# Design review: a minibinder against segregation and condensation protein B

The target was segregation and condensation protein B from Acidobacteriota, a partner of the bacterial SMC machinery that organizes chromosomes. The sequence used may represent a single domain.

Target sequence: MNKETLKQVVEAILFSSDTPLTAKEIASFLEKDKKEVEEILEELKDDYKSKGVNLVSIAGGYQFLTNPNVYSFVAEFHKRESRQSFSRAALETLAIIAYRQPITAQEIAALRGVQSVSHILRNLLEKNLIKIAGKKDVIGKPSLYKTTRYFLETFGLNSLEDLPDLEEMGVEE

The site combined a helical stretch, including target L91, A95, I96 and Y99, with a largely hydrophobic surface formed by F151, F155 and the segment from L157 to M169. Target R83 and R88 added positive charge.

Starting binder sequence: DIVLFAAAYLQARLVVREVIEKKLDEDEAEKLFRKKMSELAGDNPEIIEKMYKFVKKRLKKYKKKKEKEKK

Folding the sequences together gives this model.
């Protein structure tokens, strides 16, 4: 495989990925030297530095991301359809996690007064609104859930501290 | 009921975001709010009223910020 073809393959792998990829991961898959792949990745960063998509070093890997200079245009394009429709069950579950994290599925179900929240949690994980943030040190070692940065972006919050005090908002008995 | 209130707050923030992003006028914004809140909390007028006040206050604040930035 010549260098130009290798560069196209690396570019395509990164384009197809929703998560950062390390030079090691890419080199191992392609059976290439890590340094050779690193050189290609740095060339790609340079190639994309002034385009609408950038190749960014993040979390020890590389990922294509939208150039910040055009965020508003891209956001406006995607607002044409309401992709932010949530059921009552999903919103209640998200709210519980946001206020009580880290929290287990059983604890969430108890607060909602239901038998199980498995299907809702799976859907929220798939939407990247929540993440598994460890396991509780009890019998069964159940997963602990937290909200993500994407949750904050979705609801227009700067941080979880921006959430209102529920007692102040809900105490009008 | 605290859980429903918190869920309504999250829904209200989504309504504000959609109004801003789609540049909805006042009538369109009110229709969106009522649709989303009735689906969530249609049998709880106290929650609906509190969330309506929140949405209107947030949209007014956004309009003031936008006008200030254009000066």
């Amino acid at each position: 495989m010549n260098k130009e073809t290798l560069k196209q393959v690396v570019e395509a792998i990164l384009f197809s990925s929703d998560t950062p990829l390390t030079a090691k991961e890419i080199a191992s898959f392609l059976e290439k030297d890590k340094k050779e792949v690193e050189e290609i990745l740095e060339e790609l960063k340079d190639d994309y530095k002034s385009k609408g998509v950038n190749l960014v070093s993040i979390a020890g890997g590389y990922q294509f991301l939208t150039n910040p200079n055009v965020y508003s245009f891209v956001a406006e394009f995607h607002k044409r359809e309401s992709r932010q429709s949530f059921s009552r069950a999903a919103l209640e579950t998200l709210a519980i996690i946001a206020y009580r994290q880290p929290i287990t599925a059983q604890e969430i179900a108890a607060l909602r007064g239901v038998q199980s929240v498995s299907h809702i949690l799976r859907n929220l994980l798939e939407k990247n609104l929540i993440k598994i943030a460890g396991k509780k040190d009890v019998i069964g070692k159940p997963s602990l859930y937290k909200t993500t940065r994407y949750f904050l972006e979705t609801f227009g919050l700067n941080s979880l501290e921006d959430l209102p005090d529920l007692e102040e908002m809900g105490v009008e008995e | 009921d605290i859980v429903l209130f918190a869920a309504a707050y999250l829904q209200a923030r989504l309504v504000v975001r959609e109004v801003i992003e789609k540049k909805l006028d006042e009538d369109e914004a009110e229709k969106l709010f009522r649709k989303k809140m009735s689906e969530l909390a249609g049998d709880n007028p106290e929650i609906i009223e509190k969330m309506y006040k929140f949405v209107k206050k947030r949209l007014k604040k956004y309009k003031k910020k936008k006008e200030k930035e254009k000066k």

The binder had 71 residues in three helices, so every higher residue number below belongs to the target. Helix 1 supplied most of the interface, with binder L10 nestled among target L94, A95, F151 and F155. Each mutant was made from the best design so far, called the working design, and compared with it. All structures and effects on binding came from computation, and none was measured.

## The ends of the helix 1 binding face

The mutant carrying V3A, F5Y and K22R ranked lower than the starting design and was dropped. Binder V3 had touched target E92 and I96, whereas alanine reached only I96. Y5 kept target M169 and added V171, and position 22 had no stable contact. Lost packing at position 3 was a plausible cause, although the edits were not separated.

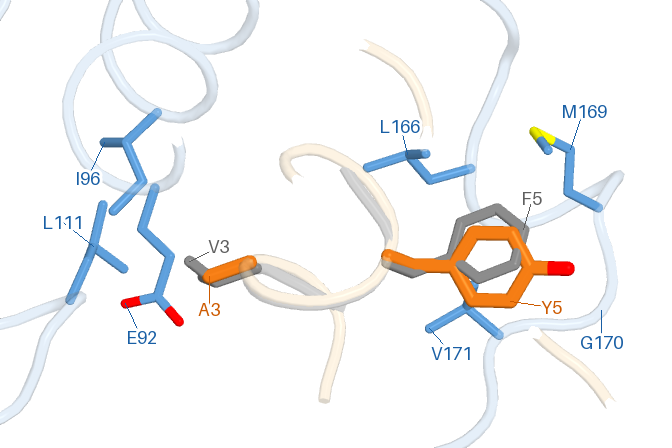
Binder F5Y and V3A near target E92, I96, M169 and V171, with old side chains in gray, new ones in orange and target residues in blue. Dashes in these pictures mark polar contacts in a single prediction; the text goes by what most predictions agree on, which may be fewer bonds.

R17L with I48H improved predicted binding, and this mutant became the working design. Binder R17 had hydrogen-bonded to the backbone of target E153 and T154, but it also sat close to the like charge of R83. Leucine instead lay against target F155 and G156, while binder E18 gained contact with R83 and K50 bonded to the G170 backbone. Relief of charge repulsion seemed the likeliest explanation, though I48H, off the interface in helix 3, may have contributed.

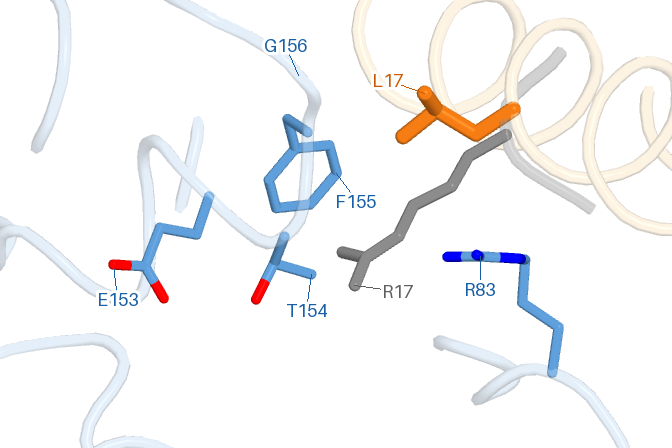
Binder R17L beside target R83 and E153 through G156.

With I2W and V3H, predicted binding was essentially unchanged, and neither edit was kept. Tryptophan retained target L166 and V171 and spread onto I96, Y99, R100 and E173. Histidine preserved the valine's contacts and added a hydrogen bond to the target L111 backbone. Binder A6 lost L166 and K50 lost its G170 bond, which may have offset the wider footprint.

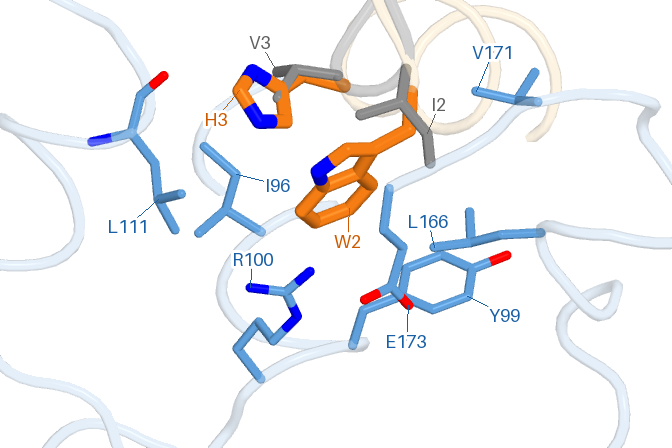
Binder I2W and V3H among target I96, Y99, L111, L166 and V171.

L4N and R13Q together caused a large predicted loss. Binder position 4 exchanged packing against target R88 for a hydrogen bond to it. Q13 still bonded to the backbone of target F155 and G156, but leaned on F155 in place of L157, and binder L14 lost T154. The new polar contacts may have been poor substitutes for the packing of longer side chains, though neither edit could be blamed alone.

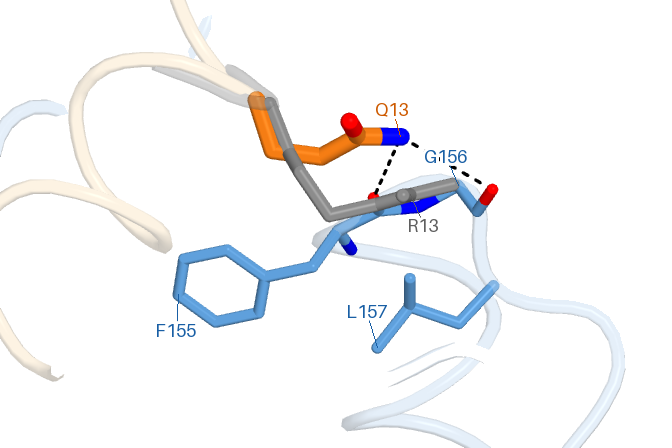
Binder R13Q with target F155, G156 and L157.

The combination of D1S, I2V and K31A ranked level with the working design and was set aside. The backbone of binder D1 had bonded to target E173, while serine only grazed E172. Valine covered target L166 and V171 as isoleucine had, and position 31 in helix 2 stayed off the interface. The terminal hydrogen bond appeared dispensable.

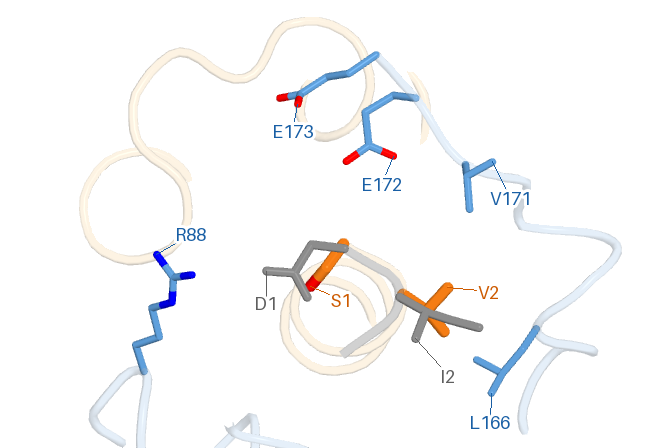
Binder I2V and D1S near target L166, V171, E172 and E173.

## The surfaces around target P164 and F155

Y9I, K64E and E67A brought no clear predicted gain or loss and were not retained. Binder Y9 had rested on target L163 and P164; isoleucine held P164 and traded L163 for M169, while binder F5 picked up L166. Neither helix 3 edit engaged the target. Position 9 apparently did not need an aromatic ring.

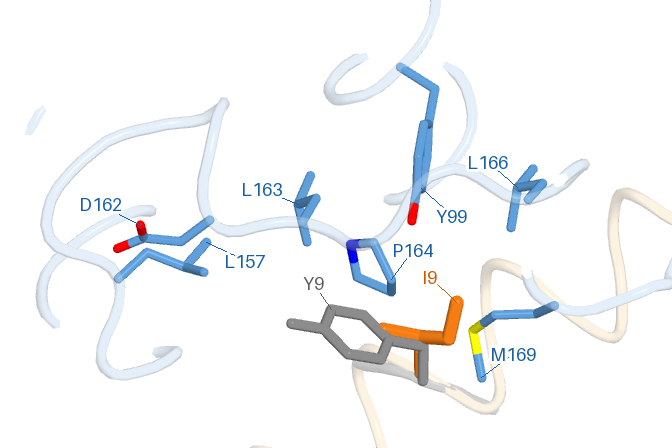
Binder Y9I beside target L163, P164 and M169.

Pairing D1S with L17M left predicted binding about the same, so the working design stood. Methionine met target F155 and G156 just as leucine had, consistent with an exchange between similar hydrophobic side chains. Binder S1 gave up the bond to target E173, again without evident cost.

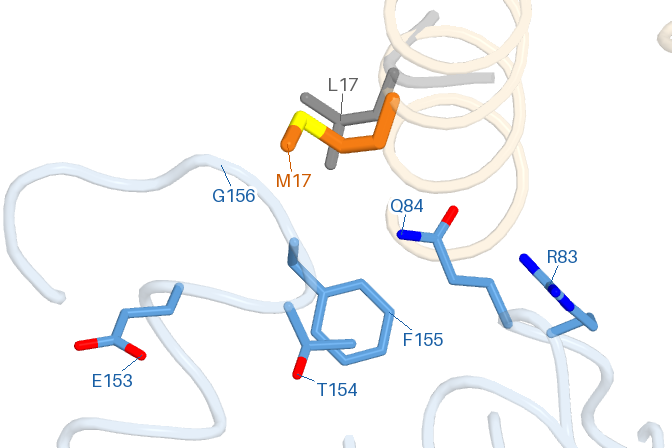
Binder L17M near target R83, F155 and G156.

The mutant with Y9V, E21D and F54Y was superior by the score and became the working design. Binder V9 kept target P164 but released L163. In helix 3, where F54 had made no lasting contact, Y54 now lay against target P164 and M169, and K50 also settled against M169. D21 preserved the salt bridge that E21 had made with target R83. Shrinking position 9 may have let helix 3 reach this hydrophobic patch, but the gain belonged to the edits as a group.

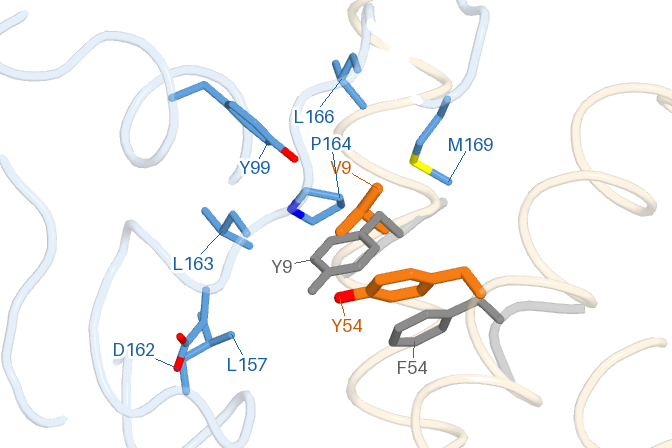
Binder Y9V and F54Y around target L163, P164 and M169.

L17E, K36I and E46D did not noticeably move the ranking and were left behind. Binder E17 still touched target F155 and G156 but lost the contact leucine had by then made with R83. Position 36 remained off the interface, and position 46 lost only a faint contact with target G170. Tolerance of glutamate suggested that removing positive charge at position 17 had mattered more than adding hydrophobicity.

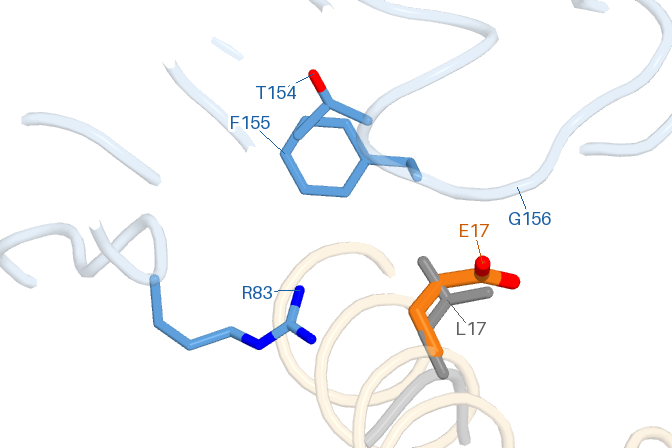
Binder L17E with target R83, T154, F155 and G156.

For F5Y, R13L and L17D, predicted binding was about unchanged, and the working design stayed. Binder Y5 touched target V171 as phenylalanine had. L13 kept the packing against target F155 and L157 but could not make arginine's backbone hydrogen bonds. D17 left F155 and G156 for salt bridges with target K79 and R83, while binder E18 also paired with R83 and R58 bonded to the G156 backbone. These new polar contacts may have compensated for those lost.

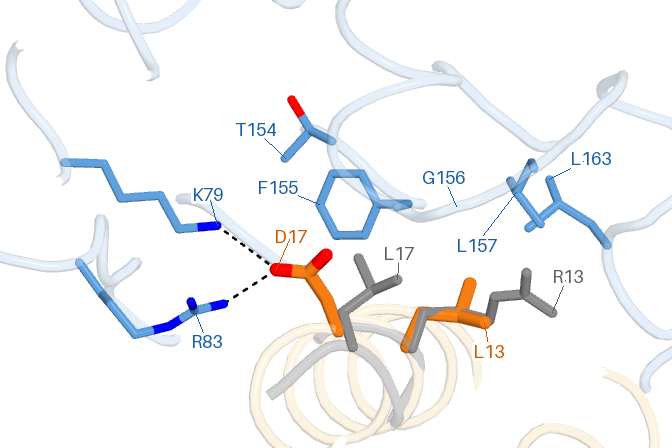
Binder R13L and L17D among target K79, R83, F155, G156 and L157.

## The early turns of helix 1

A7D with Y54W made the design far less likely to bind, by the model. No reliable bound arrangement emerged, so only the old contacts could guide interpretation. Binder A7 had fitted against target L91 and E92, where aspartate would put a larger, negative group beside a hydrophobic residue and another acid. Tryptophan might also have crowded target P164 and M169. Either edit, or both, could have been responsible.

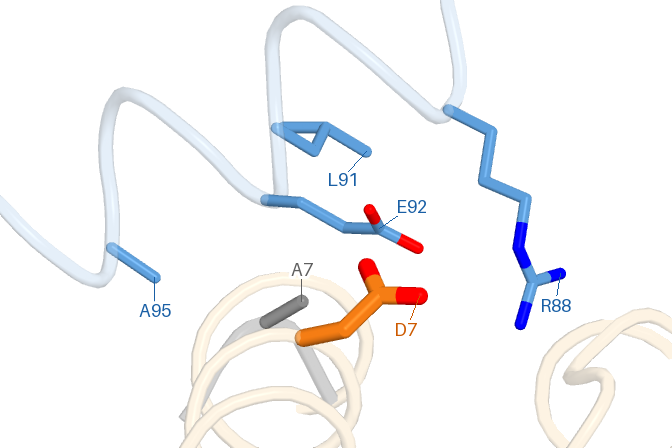
Binder A7D with target R88, L91, E92 and A95.

The I2V and E49D mutant ranked alongside the working design and was not adopted. This time binder V2 shifted from target L166 and V171 to E173, while position 49 made no persistent contact. The exact packing at position 2 seemed to matter little.

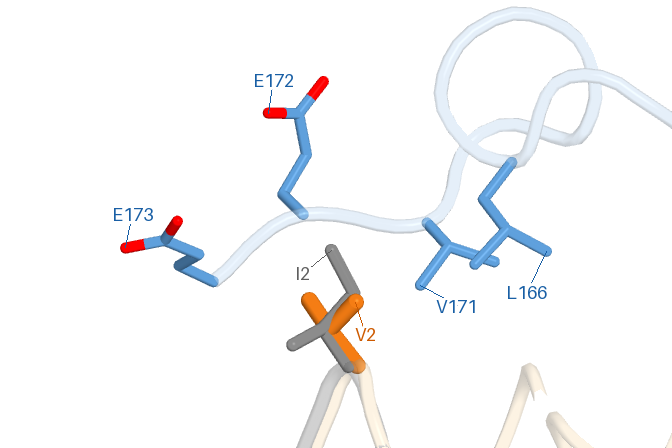
Binder I2V near target L166, V171 and E173.

Predicted binding was greatly reduced by V3A with L17F. Binder A3 still touched target E92 and I96, but F17 lost leucine's contacts with R83, F155 and G156 and merely brushed T154. The rigid ring may have fitted poorly where several nonaromatic side chains had been accepted. However, V3A had also appeared in an earlier losing mutant and could have shared the cost.

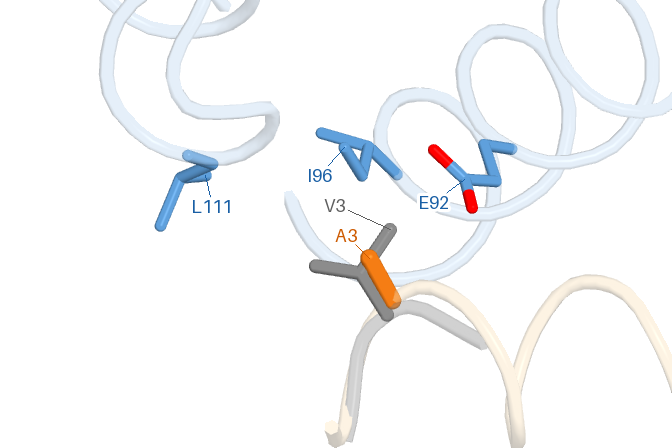
Binder V3A beside target E92, I96 and L111.

## The patch at target F86 and F155

R13Y with L14M was inferior by the score. Binder Y13 stayed against target F155 and L157, but replaced arginine's hydrogen bonds to the F155 and G156 backbone with one to the D162 backbone. M14 kept target F86 and F155, and binder D1 gained a salt bridge with R88. Losing the G156 bond without a replacement may have hurt, as may the altered shape at position 14.

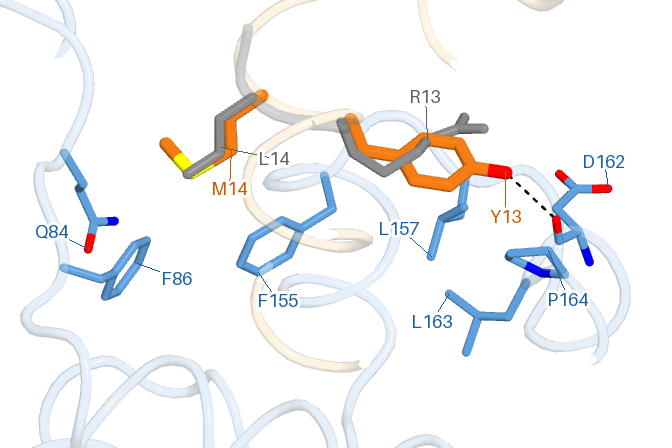
Binder R13Y and L14M among target F86, F155, L157 and D162.

A large predicted loss followed I2V, L14D and L40Q. Binder D14 abandoned target F86 and F155 for a salt bridge with R83. Q40, in helix 2, added hydrogen bonds with target F86 and R88, and V2 traded L166 for E173. Binder L4 also lost R88, and Y54 lost M169. Since I2V had been tolerated before, suspicion fell on the other edits, particularly the replacement of leucine by a charge beside aromatic rings.

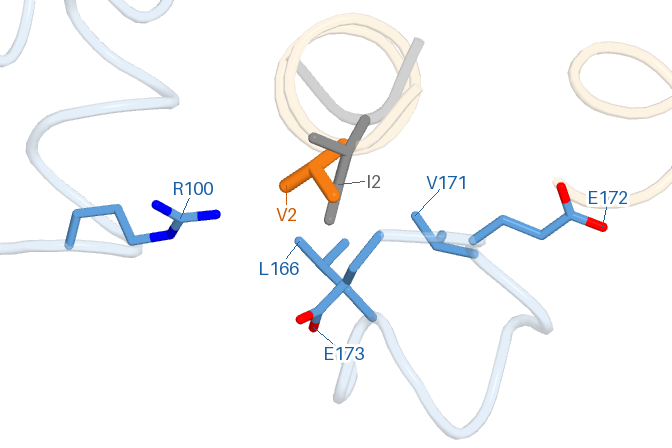
Binder I2V with target L166, V171, E172 and E173.

The mutant combining L14I, L40Q and K50L ranked lower and was discarded. Binder I14 retained target F86 and F155. Q40 added target L91 and a bond from its own backbone to R88, but binder L4 again lost R88, hinting that glutamine disturbed that contact. L50 gave up lysine's hydrogen bond to the target M169 backbone and only skimmed M169 and V171. Either lost contact could have contributed.

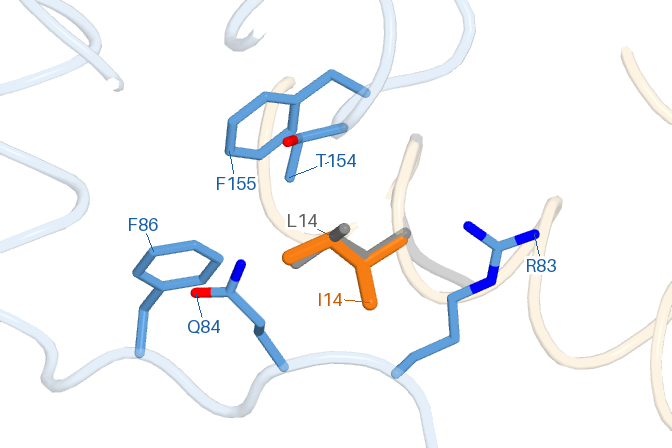
Binder L14I near target F86, T154 and F155.

## The interface as a whole

The best design overall carried R17L, I48H, Y9V, E21D and F54Y. It ranked higher than the starting design, and its interface was predicted with confidence.

Final binder sequence: DIVLFAAAVLQARLVVLEVIDKKLDEDEAEKLFRKKMSELAGDNPEIHEKMYKYVKKRLKKYKKKKEKEKK

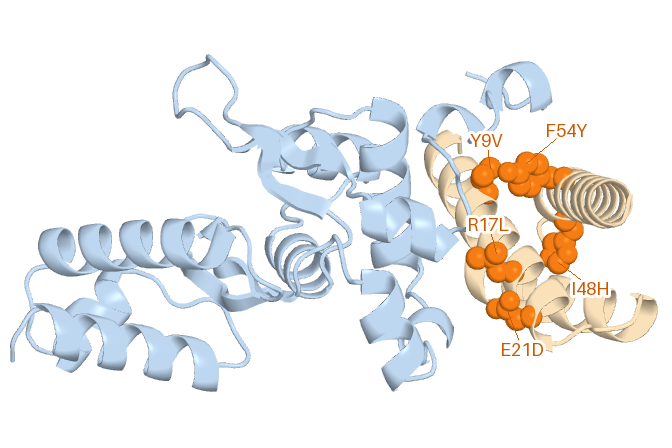
The final complex, with the target in pale blue, the binder in pale orange and side chains that differ from the start as orange spheres.

The predictions favored a mostly hydrophobic face on binder helix 1: small A7 against target L91 and E92, L10 among L94, A95, F151 and F155, and L14 against F86 and F155. L10 was never edited, so its importance rested on contacts alone. Around this core, the favored design kept binder V3 on target E92 and I96, L4 and L40 on R88, and R13 along L157, bonded to the F155 and G156 backbone.

Near target R83, the predictions favored a nonaromatic, neutral or acidic side chain at binder position 17, with an acid at 21 forming a salt bridge. At target P164 and M169, they favored compact V9 together with Y54, supported by K50 and M51. Binder positions 1 and 2 were permissive, and extra contacts there brought no predicted gain.

Because edits came in groups, the changes to avoid remained inferences: acids at binder positions 7 and 14, aromatic rings at 13 and 17, alanine at 3, amides at 4, 13 and 40, and possibly leucine at 50 or tryptophan at 54. Above all, the predictions favored preserving the hydrophobic packing at positions 4 and 14 over exchanging it for hydrogen bonds or salt bridges.